Shaping a nanobody against a nucleotidyl transferase domain

The target is a polymerase nucleotidyl transferase domain-containing protein from Lachnospiraceae, possibly just one domain of it.

Target sequence: MCTKSELKIVLQEVENASKQLYGDKLNKIILYGSYARGDNTEESDIDIMIILDGDIDDVKKMRSLTAEMASNISIEQEVFLSIVLRDKKHFEDSLDFLPFYQNIEREGITVYG

Starting nanobody sequence: QVQLQESGGGLVQAGGSLRLSCAGSGRTSGVYVMAWFRQAPGKEREFVSSIVLVVGFKVYRDSVKGRFTIARDNAANAVYLQMNSLKPEDTAVYYCAAYDLRLLRLYWGQGTQVTVSS

Co-folded model of the target and the binder:
Amino acid sequence: MCTKSELKIVLQEVENASKQLYGDKLNKIILYGSYARGDNTEESDIDIMIILDGDIDDVKKMRSLTAEMASNISIEQEVFLSIVLRDKKHFEDSLDFLPFYQNIEREGITVYG
Amino acid sequence: QVQLQESGGGLVQAGGSLRLSCAGSGRTSGVYVMAWFRQAPGKEREFVSSIVLVVGFKVYRDSVKGRFTIARDNAANAVYLQMNSLKPEDTAVYYCAAYDLRLLRLYWGQGTQVTVSS
Repeated sequence: MCTKSELKIVLQEVENASKQLYGDKLNKIILYGSYARGDNTEESDIDIMIILDGDIDDVKKMRSLTAEMASNISIEQEVFLSIVLRDKKHFEDSLDFLPFYQNIEREGITVYG
Repeated sequence: QVQLQESGGGLVQAGGSLRLSCAGSGRTSGVYVMAWFRQAPGKEREFVSSIVLVVGFKVYRDSVKGRFTIARDNAANAVYLQMNSLKPEDTAVYYCAAYDLRLLRLYWGQGTQVTVSS
């Protein structure tokens, strides 16, 4: 479904919207999952992690708007976009023992940051 | 579709204060974020502060944190930037920006000059 050039457009839109929504609290945007590995299918989501310099309360406040951003980009670009929003402390603390985060560290592609 | 009007710029001595305002008009229903940017001569435009209107989530550039305060007024799609303890390095044209999250579109005002003398 999504070609390499279409993926670049989606990632640029995610970066642009994220800069506006989170401002200078935007720490990192990481592509992970099948699109990062290159084994995606037509039914694969585009999996994005967004890391904020803020704390867990900032993440909670912004979760609903982040979901709306993902939905609006998904509709505009005709893709399946899944965004996970995390604070930097949680991401760093989780790297030592959670395989999900270790896989992102190993296989993820940095889009921003 | 969104028109932004800045006001409140001017000349002030170091240590002084100014209050910038930005009013939005037109199709503002999808505007979720309002922000201030600034540009000094010969430099790139840089982020100063933003507010997410629905939830009041505020962000500040590190160099202005504690000195500047962004706030929403009671009217929708209008914001202020209270600038205290001004320094000569704050001298710039200040631009209001509005981000429509539904259209994924950024709108800019015309800018207002802030000059801080030693």

The target site is mostly helical, spanning residues 13 to 25 and 58 to 76, with a loop at Gly23 to Lys25. Nanobody numbering is sequential, and CDR1 to CDR3 are its binding loops. Every structure, gain and loss described here is calculated rather than measured.

Each round mutates the reference, meaning the best design so far. The first reference is the starting nanobody, which cannot be placed reliably on the target.

What does Leu101→His do in CDR3?

Result: Predicted affinity is lower. A polar ring replaces a hydrophobic side chain, but neither design docks reliably, so contacts cannot explain the loss.

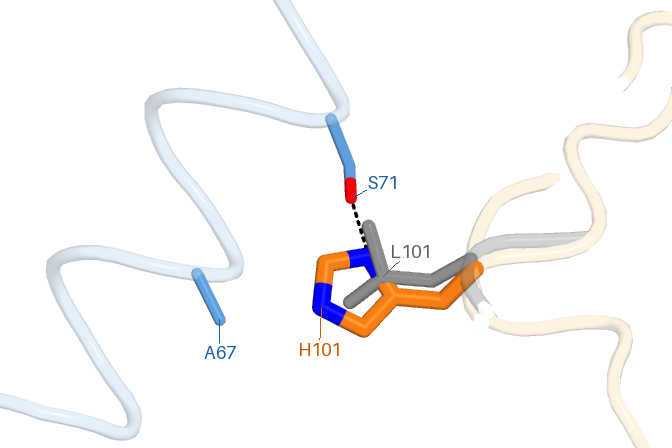
Leu101→His near target Ala67 and Ser71, with the old binder overlaid on the new pose (old side chain gray, new orange, target residues blue). Each close-up shows one of several predicted models, with close polar atoms joined by dashes; the text follows the consensus of the predictions, so the two can differ.

How does Phe57→Asn fare in CDR2?

Result: The calculation disfavors it. The pose stays uncertain, though the lost aromatic surface may matter.

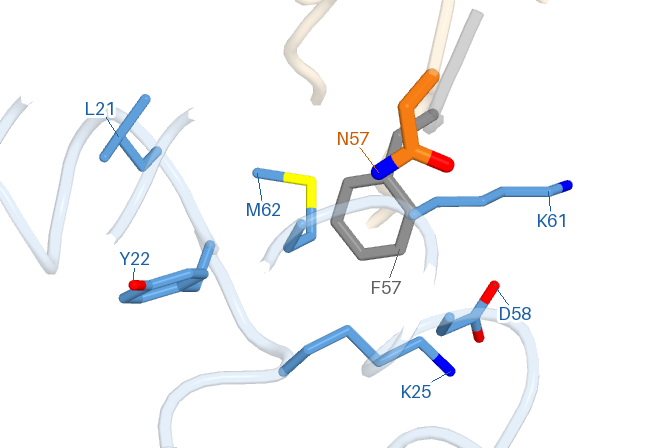
Phe57→Asn with target Tyr22, Lys25, Asp58 and Met62.

What about Val59→Gly/Leu101→Phe?

Result: Predicted affinity falls. CDR2 loses a side chain and CDR3 gains a ring, with no trustworthy pose to show which is responsible.

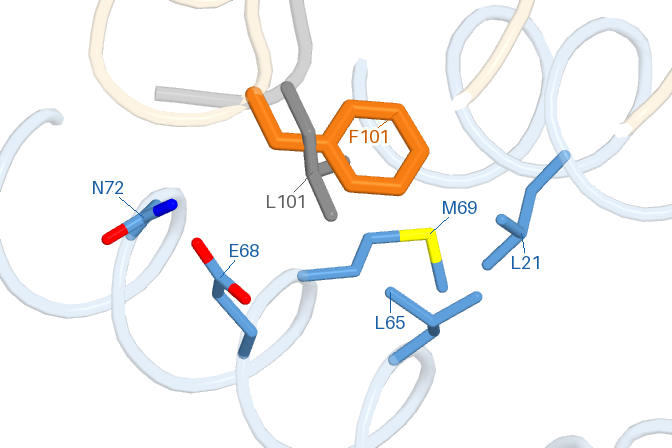
Leu101→Phe with target Leu21, Leu65, Glu68, Met69 and Asn72.

What happens with Leu106→Phe in CDR3?

Result: The bulkier residue is disfavored by the calculation. Placement remains unresolved, and so does the cause.

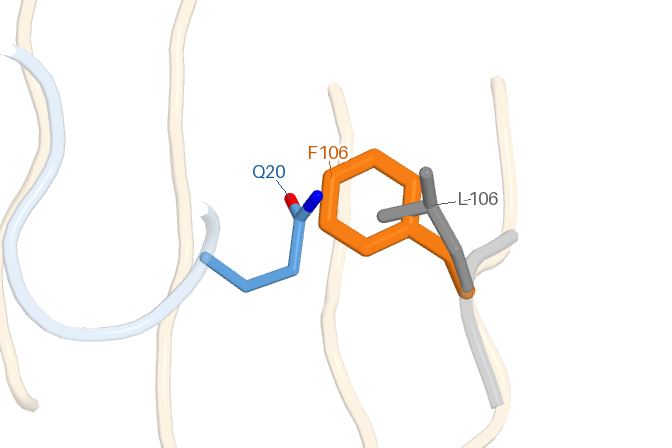
Leu106→Phe with target Gln20.

What does Tyr99→Phe do in CDR3?

Result: It is predicted to stabilize the complex and becomes the reference. The nanobody now has a credible pose, with Phe99 against target Ala17 and Gln20. Only a hydroxyl is removed, which suggests that this helix surface suits a nonpolar ring, perhaps because burying a hydroxyl there is costly.

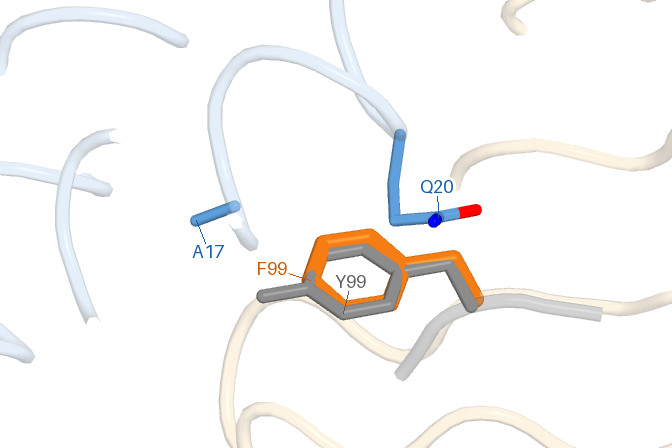
Tyr99→Phe with target Ala17 and Gln20.

How does Arg102→Leu/Leu104→Ile fare in CDR3?

Result: Predicted affinity is much lower. In the reference, Arg102 only grazes target Asn72, while Leu104 rests against Glu13 and Ile73. The variant no longer docks reliably. Isoleucine's different branching may fit poorly, but the lost arginine could also contribute.

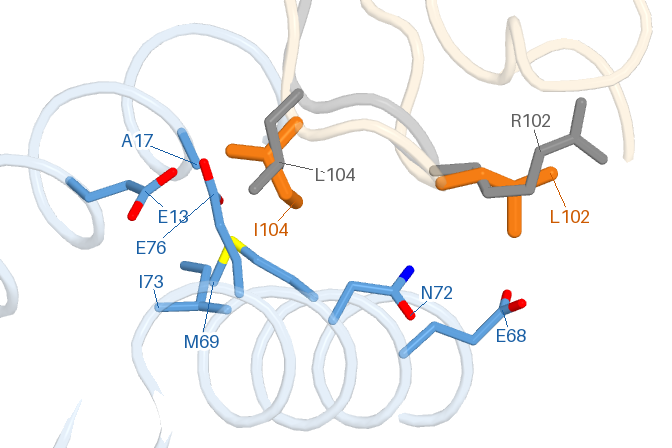
Arg102→Leu/Leu104→Ile with target Glu13, Asn72, Ile73 and their neighbors.

And Leu104→Gly?

Result: The calculation strongly disfavors it. The side chain that met target Glu13 and Ile73 is gone, and the pose becomes uncertain. Lost hydrophobic packing and a looser loop are both plausible causes.

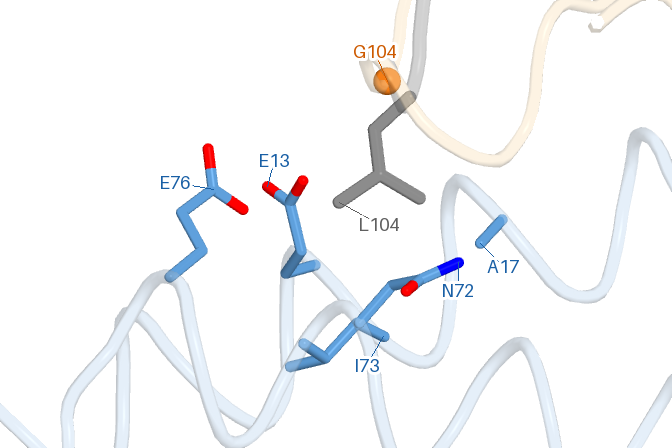
Leu104→Gly overlaid on the earlier pose, with target Glu13, Ile73 and Glu76.

What follows from Tyr32→Lys/Leu106→Gln?

Result: Predicted affinity is higher, and both mutations carry forward. In CDR1, Tyr32 touched and hydrogen-bonded to target Glu68; Lys32 instead lies against Leu65, presumably using its hydrocarbon stem. In CDR3, Gln106 hydrogen-bonds to target Gln20, which leucine could only touch. Nanobody Leu101 also gains contact with target Leu21. Pairing two amides makes chemical sense, but neither mutation can be credited alone.

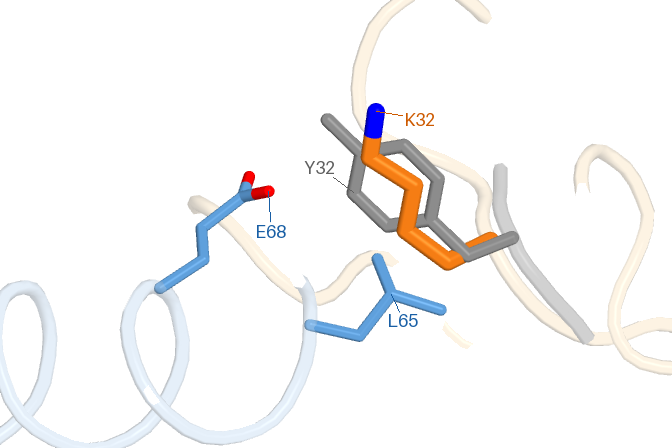
Tyr32→Lys with target Leu65 and Glu68.

How does Phe57→Leu/Gln106→Phe compare?

Result: The pair is predicted to destabilize the complex substantially. Phe57 spans target Tyr22, Lys25, Asp58 and Met62, whereas leucine keeps only Lys25 and Met62. Phe106 touches target Gln20 but gives up the hydrogen bond. Nanobody Val59 also loses target Gly23, and Leu101 loses target Leu21. Either mutation, or both, could be responsible.

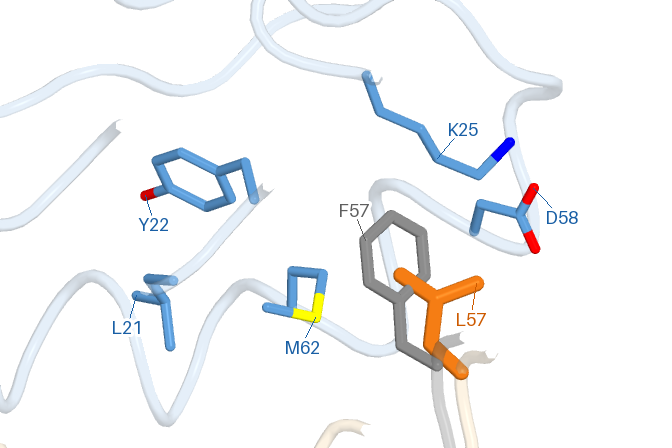
Phe57→Leu with target Leu21, Tyr22, Lys25, Asp58 and Met62.

What does Leu104→Phe do?

Result: Predicted affinity drops sharply. Leucine here meets target Glu13, Ile73 and Glu76; the ring leaves Glu13, keeps the others and adds Ala17 and Asn72. These broader contacts do not explain the loss, though a flat, bulky ring may fit less comfortably.

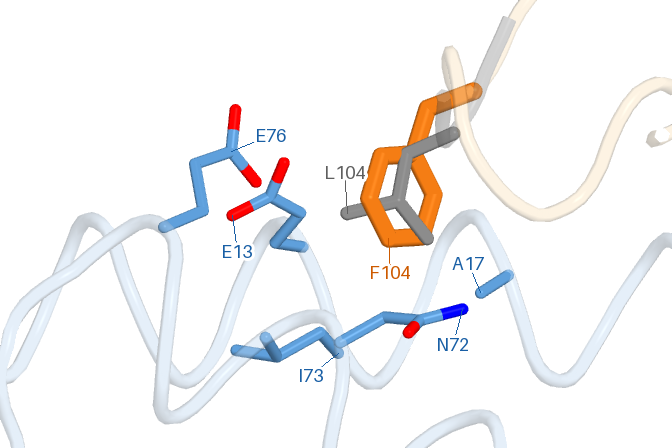
Leu104→Phe with target Glu13, Ala17, Asn72, Ile73 and Glu76.

What about Phe57→Gln?

Result: It is heavily disfavored by the calculation, and the pose becomes unreliable. A flexible amide probably cannot replace the ring's packing against target Tyr22 and Met62.

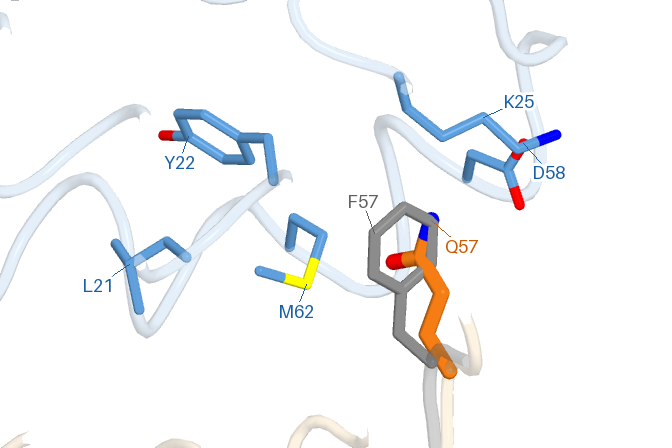
Phe57→Gln overlaid on the earlier pose, with target Tyr22, Lys25, Asp58 and Met62.

What happens with Gly56→Asp in CDR2?

Result: Predicted affinity is much higher, making this the new reference. Glycine had no consistent target contact, while Asp56 forms a backbone hydrogen bond with target Lys61. Other contacts appear too: framework Phe47 with target Gly23, Val54 with target Leu65, and Val59 with target Lys25. Replacing flexible glycine may help seat the whole loop. The negative charge may also suit the nearby lysine, although no salt bridge is established.

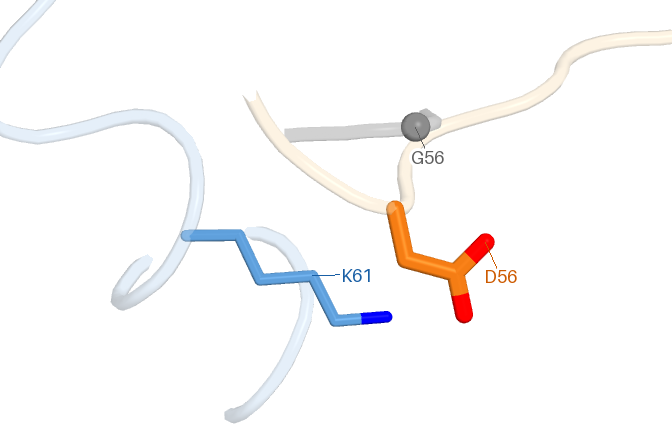
Gly56→Asp with target Lys61.

How does Lys32→Ile/Arg102→Ile fare?

Result: The calculation strongly disfavors the pair. Ile32 still meets target Leu65, and Ile102 brushes Glu68 and Asn72 where arginine brushed Asn72. Such similar contacts explain little. Losing two positive charges near acidic Glu68 might matter, but the mutations are not separated.

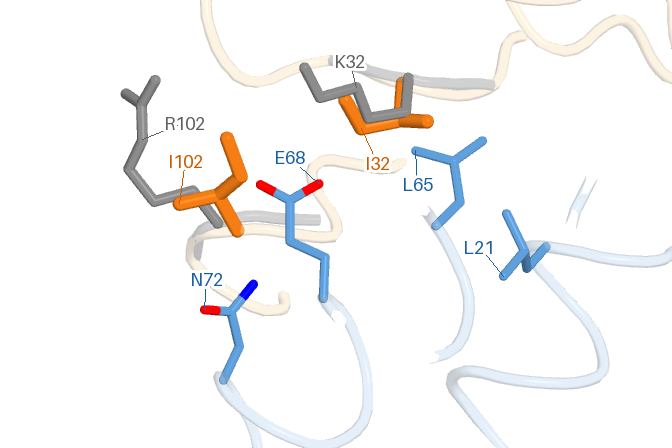
Lys32→Ile/Arg102→Ile with target Leu21, Leu65, Glu68 and Asn72.

What is the effect of Phe57→Asp?

Result: A large destabilization of the complex is predicted, and no dependable pose remains. Aspartate removes the ring from target Tyr22 and Met62, and its charge may be repelled by target Asp58.

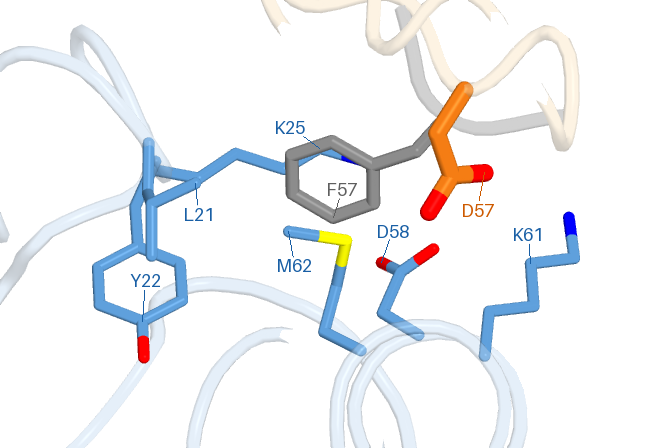
Phe57→Asp overlaid on the earlier pose, with target Tyr22, Lys25, Asp58 and Met62.

And Phe57→Tyr?

Result: Predicted affinity is far lower, and placement is again uncertain. Since the ring is retained, aromatic character alone seems insufficient. The added hydroxyl may crowd the space among target Tyr22, Lys25, Asp58 and Met62, or be buried without a partner.

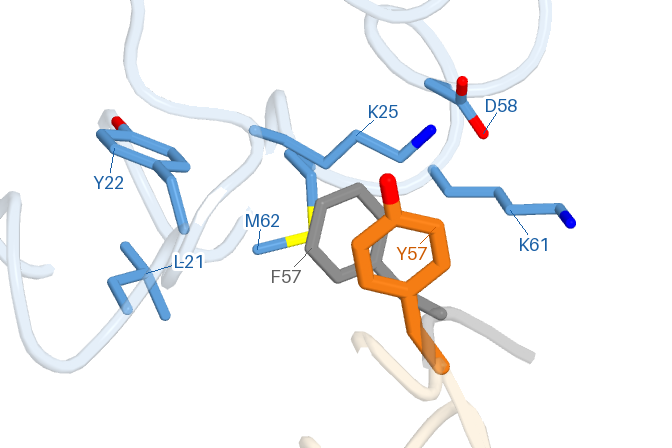
Phe57→Tyr with target Tyr22, Lys25, Asp58 and Met62.

What does Leu104→Ala do?

Result: It is predicted to destabilize the complex markedly. Leucine in this reference lies against target Asn72 and Ile73, while alanine makes no lasting contact. Nanobody Phe47 also loses target Gly23, and Leu101 loses its backbone hydrogen bond with target Asn72. With glycine and phenylalanine also disfavored, this position appears to need leucine's size and shape.

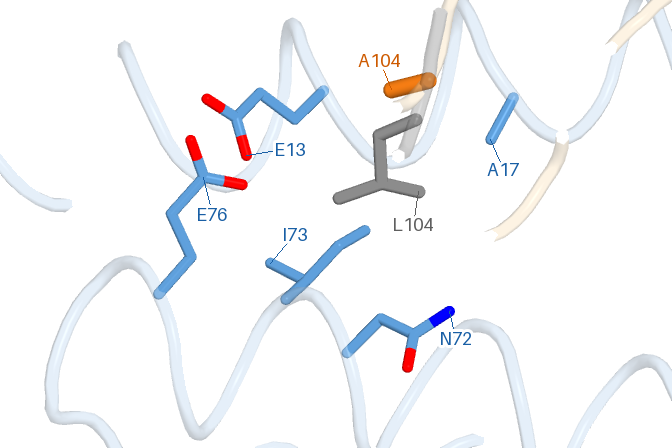
Leu104→Ala with target Asn72, Ile73 and their neighbors.

The best design overall carries Tyr32→Lys/Gly56→Asp/Tyr99→Phe/Leu106→Gln. Its predicted affinity is far higher than that of the start, and its interface is modelled with confidence.

Final nanobody sequence: QVQLQESGGGLVQAGGSLRLSCAGSGRTSGVKVMAWFRQAPGKEREFVSSIVLVVDFKVYRDSVKGRFTIARDNAANAVYLQMNSLKPEDTAVYYCAAFDLRLLRQYWGQGTQVTVSS

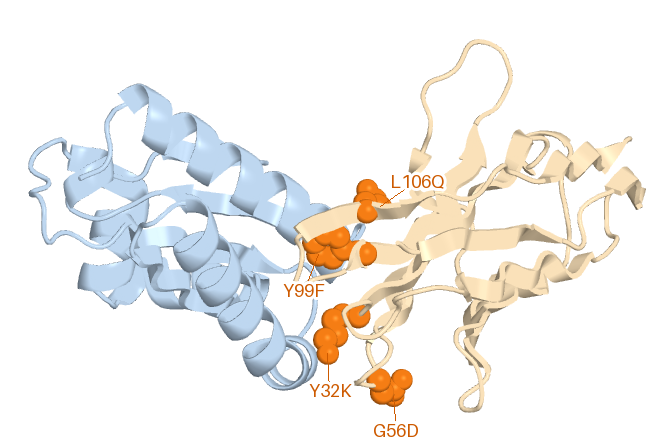
The final complex, with the target pale blue, the nanobody pale orange and the mutated side chains as orange spheres.

What does this target want from a binder?

The predictions favor closely fitted hydrophobic side chains with a few polar partners. In CDR2, that means Phe57 against target Tyr22, Lys25, Asp58 and Met62, and Asp56 beside target Lys61. In CDR3, it means Phe99 against target Ala17 and Gln20, Leu104 against Asn72 and Ile73, and Leu101 across Leu65, Glu68 and Met69, with a backbone hydrogen bond to Asn72. Gln106, bonded to target Gln20, and Lys32, against target Leu65, are favored as a pair.

In the model, nanobody Val33, Val52 and Val54 cover target Leu21, Met62 and Leu65 respectively, while Phe47 and Val59 meet the target loop. None of these is tested alone.

The calculations argue against a hydroxyl on the ring at 57 or 99, polar replacements at 57, and shrinking or enlarging Leu104. More tentatively, they discourage His101, Phe106 and hydrophobic replacements for Arg102, which are seen only in uncertain poses or alongside other mutations.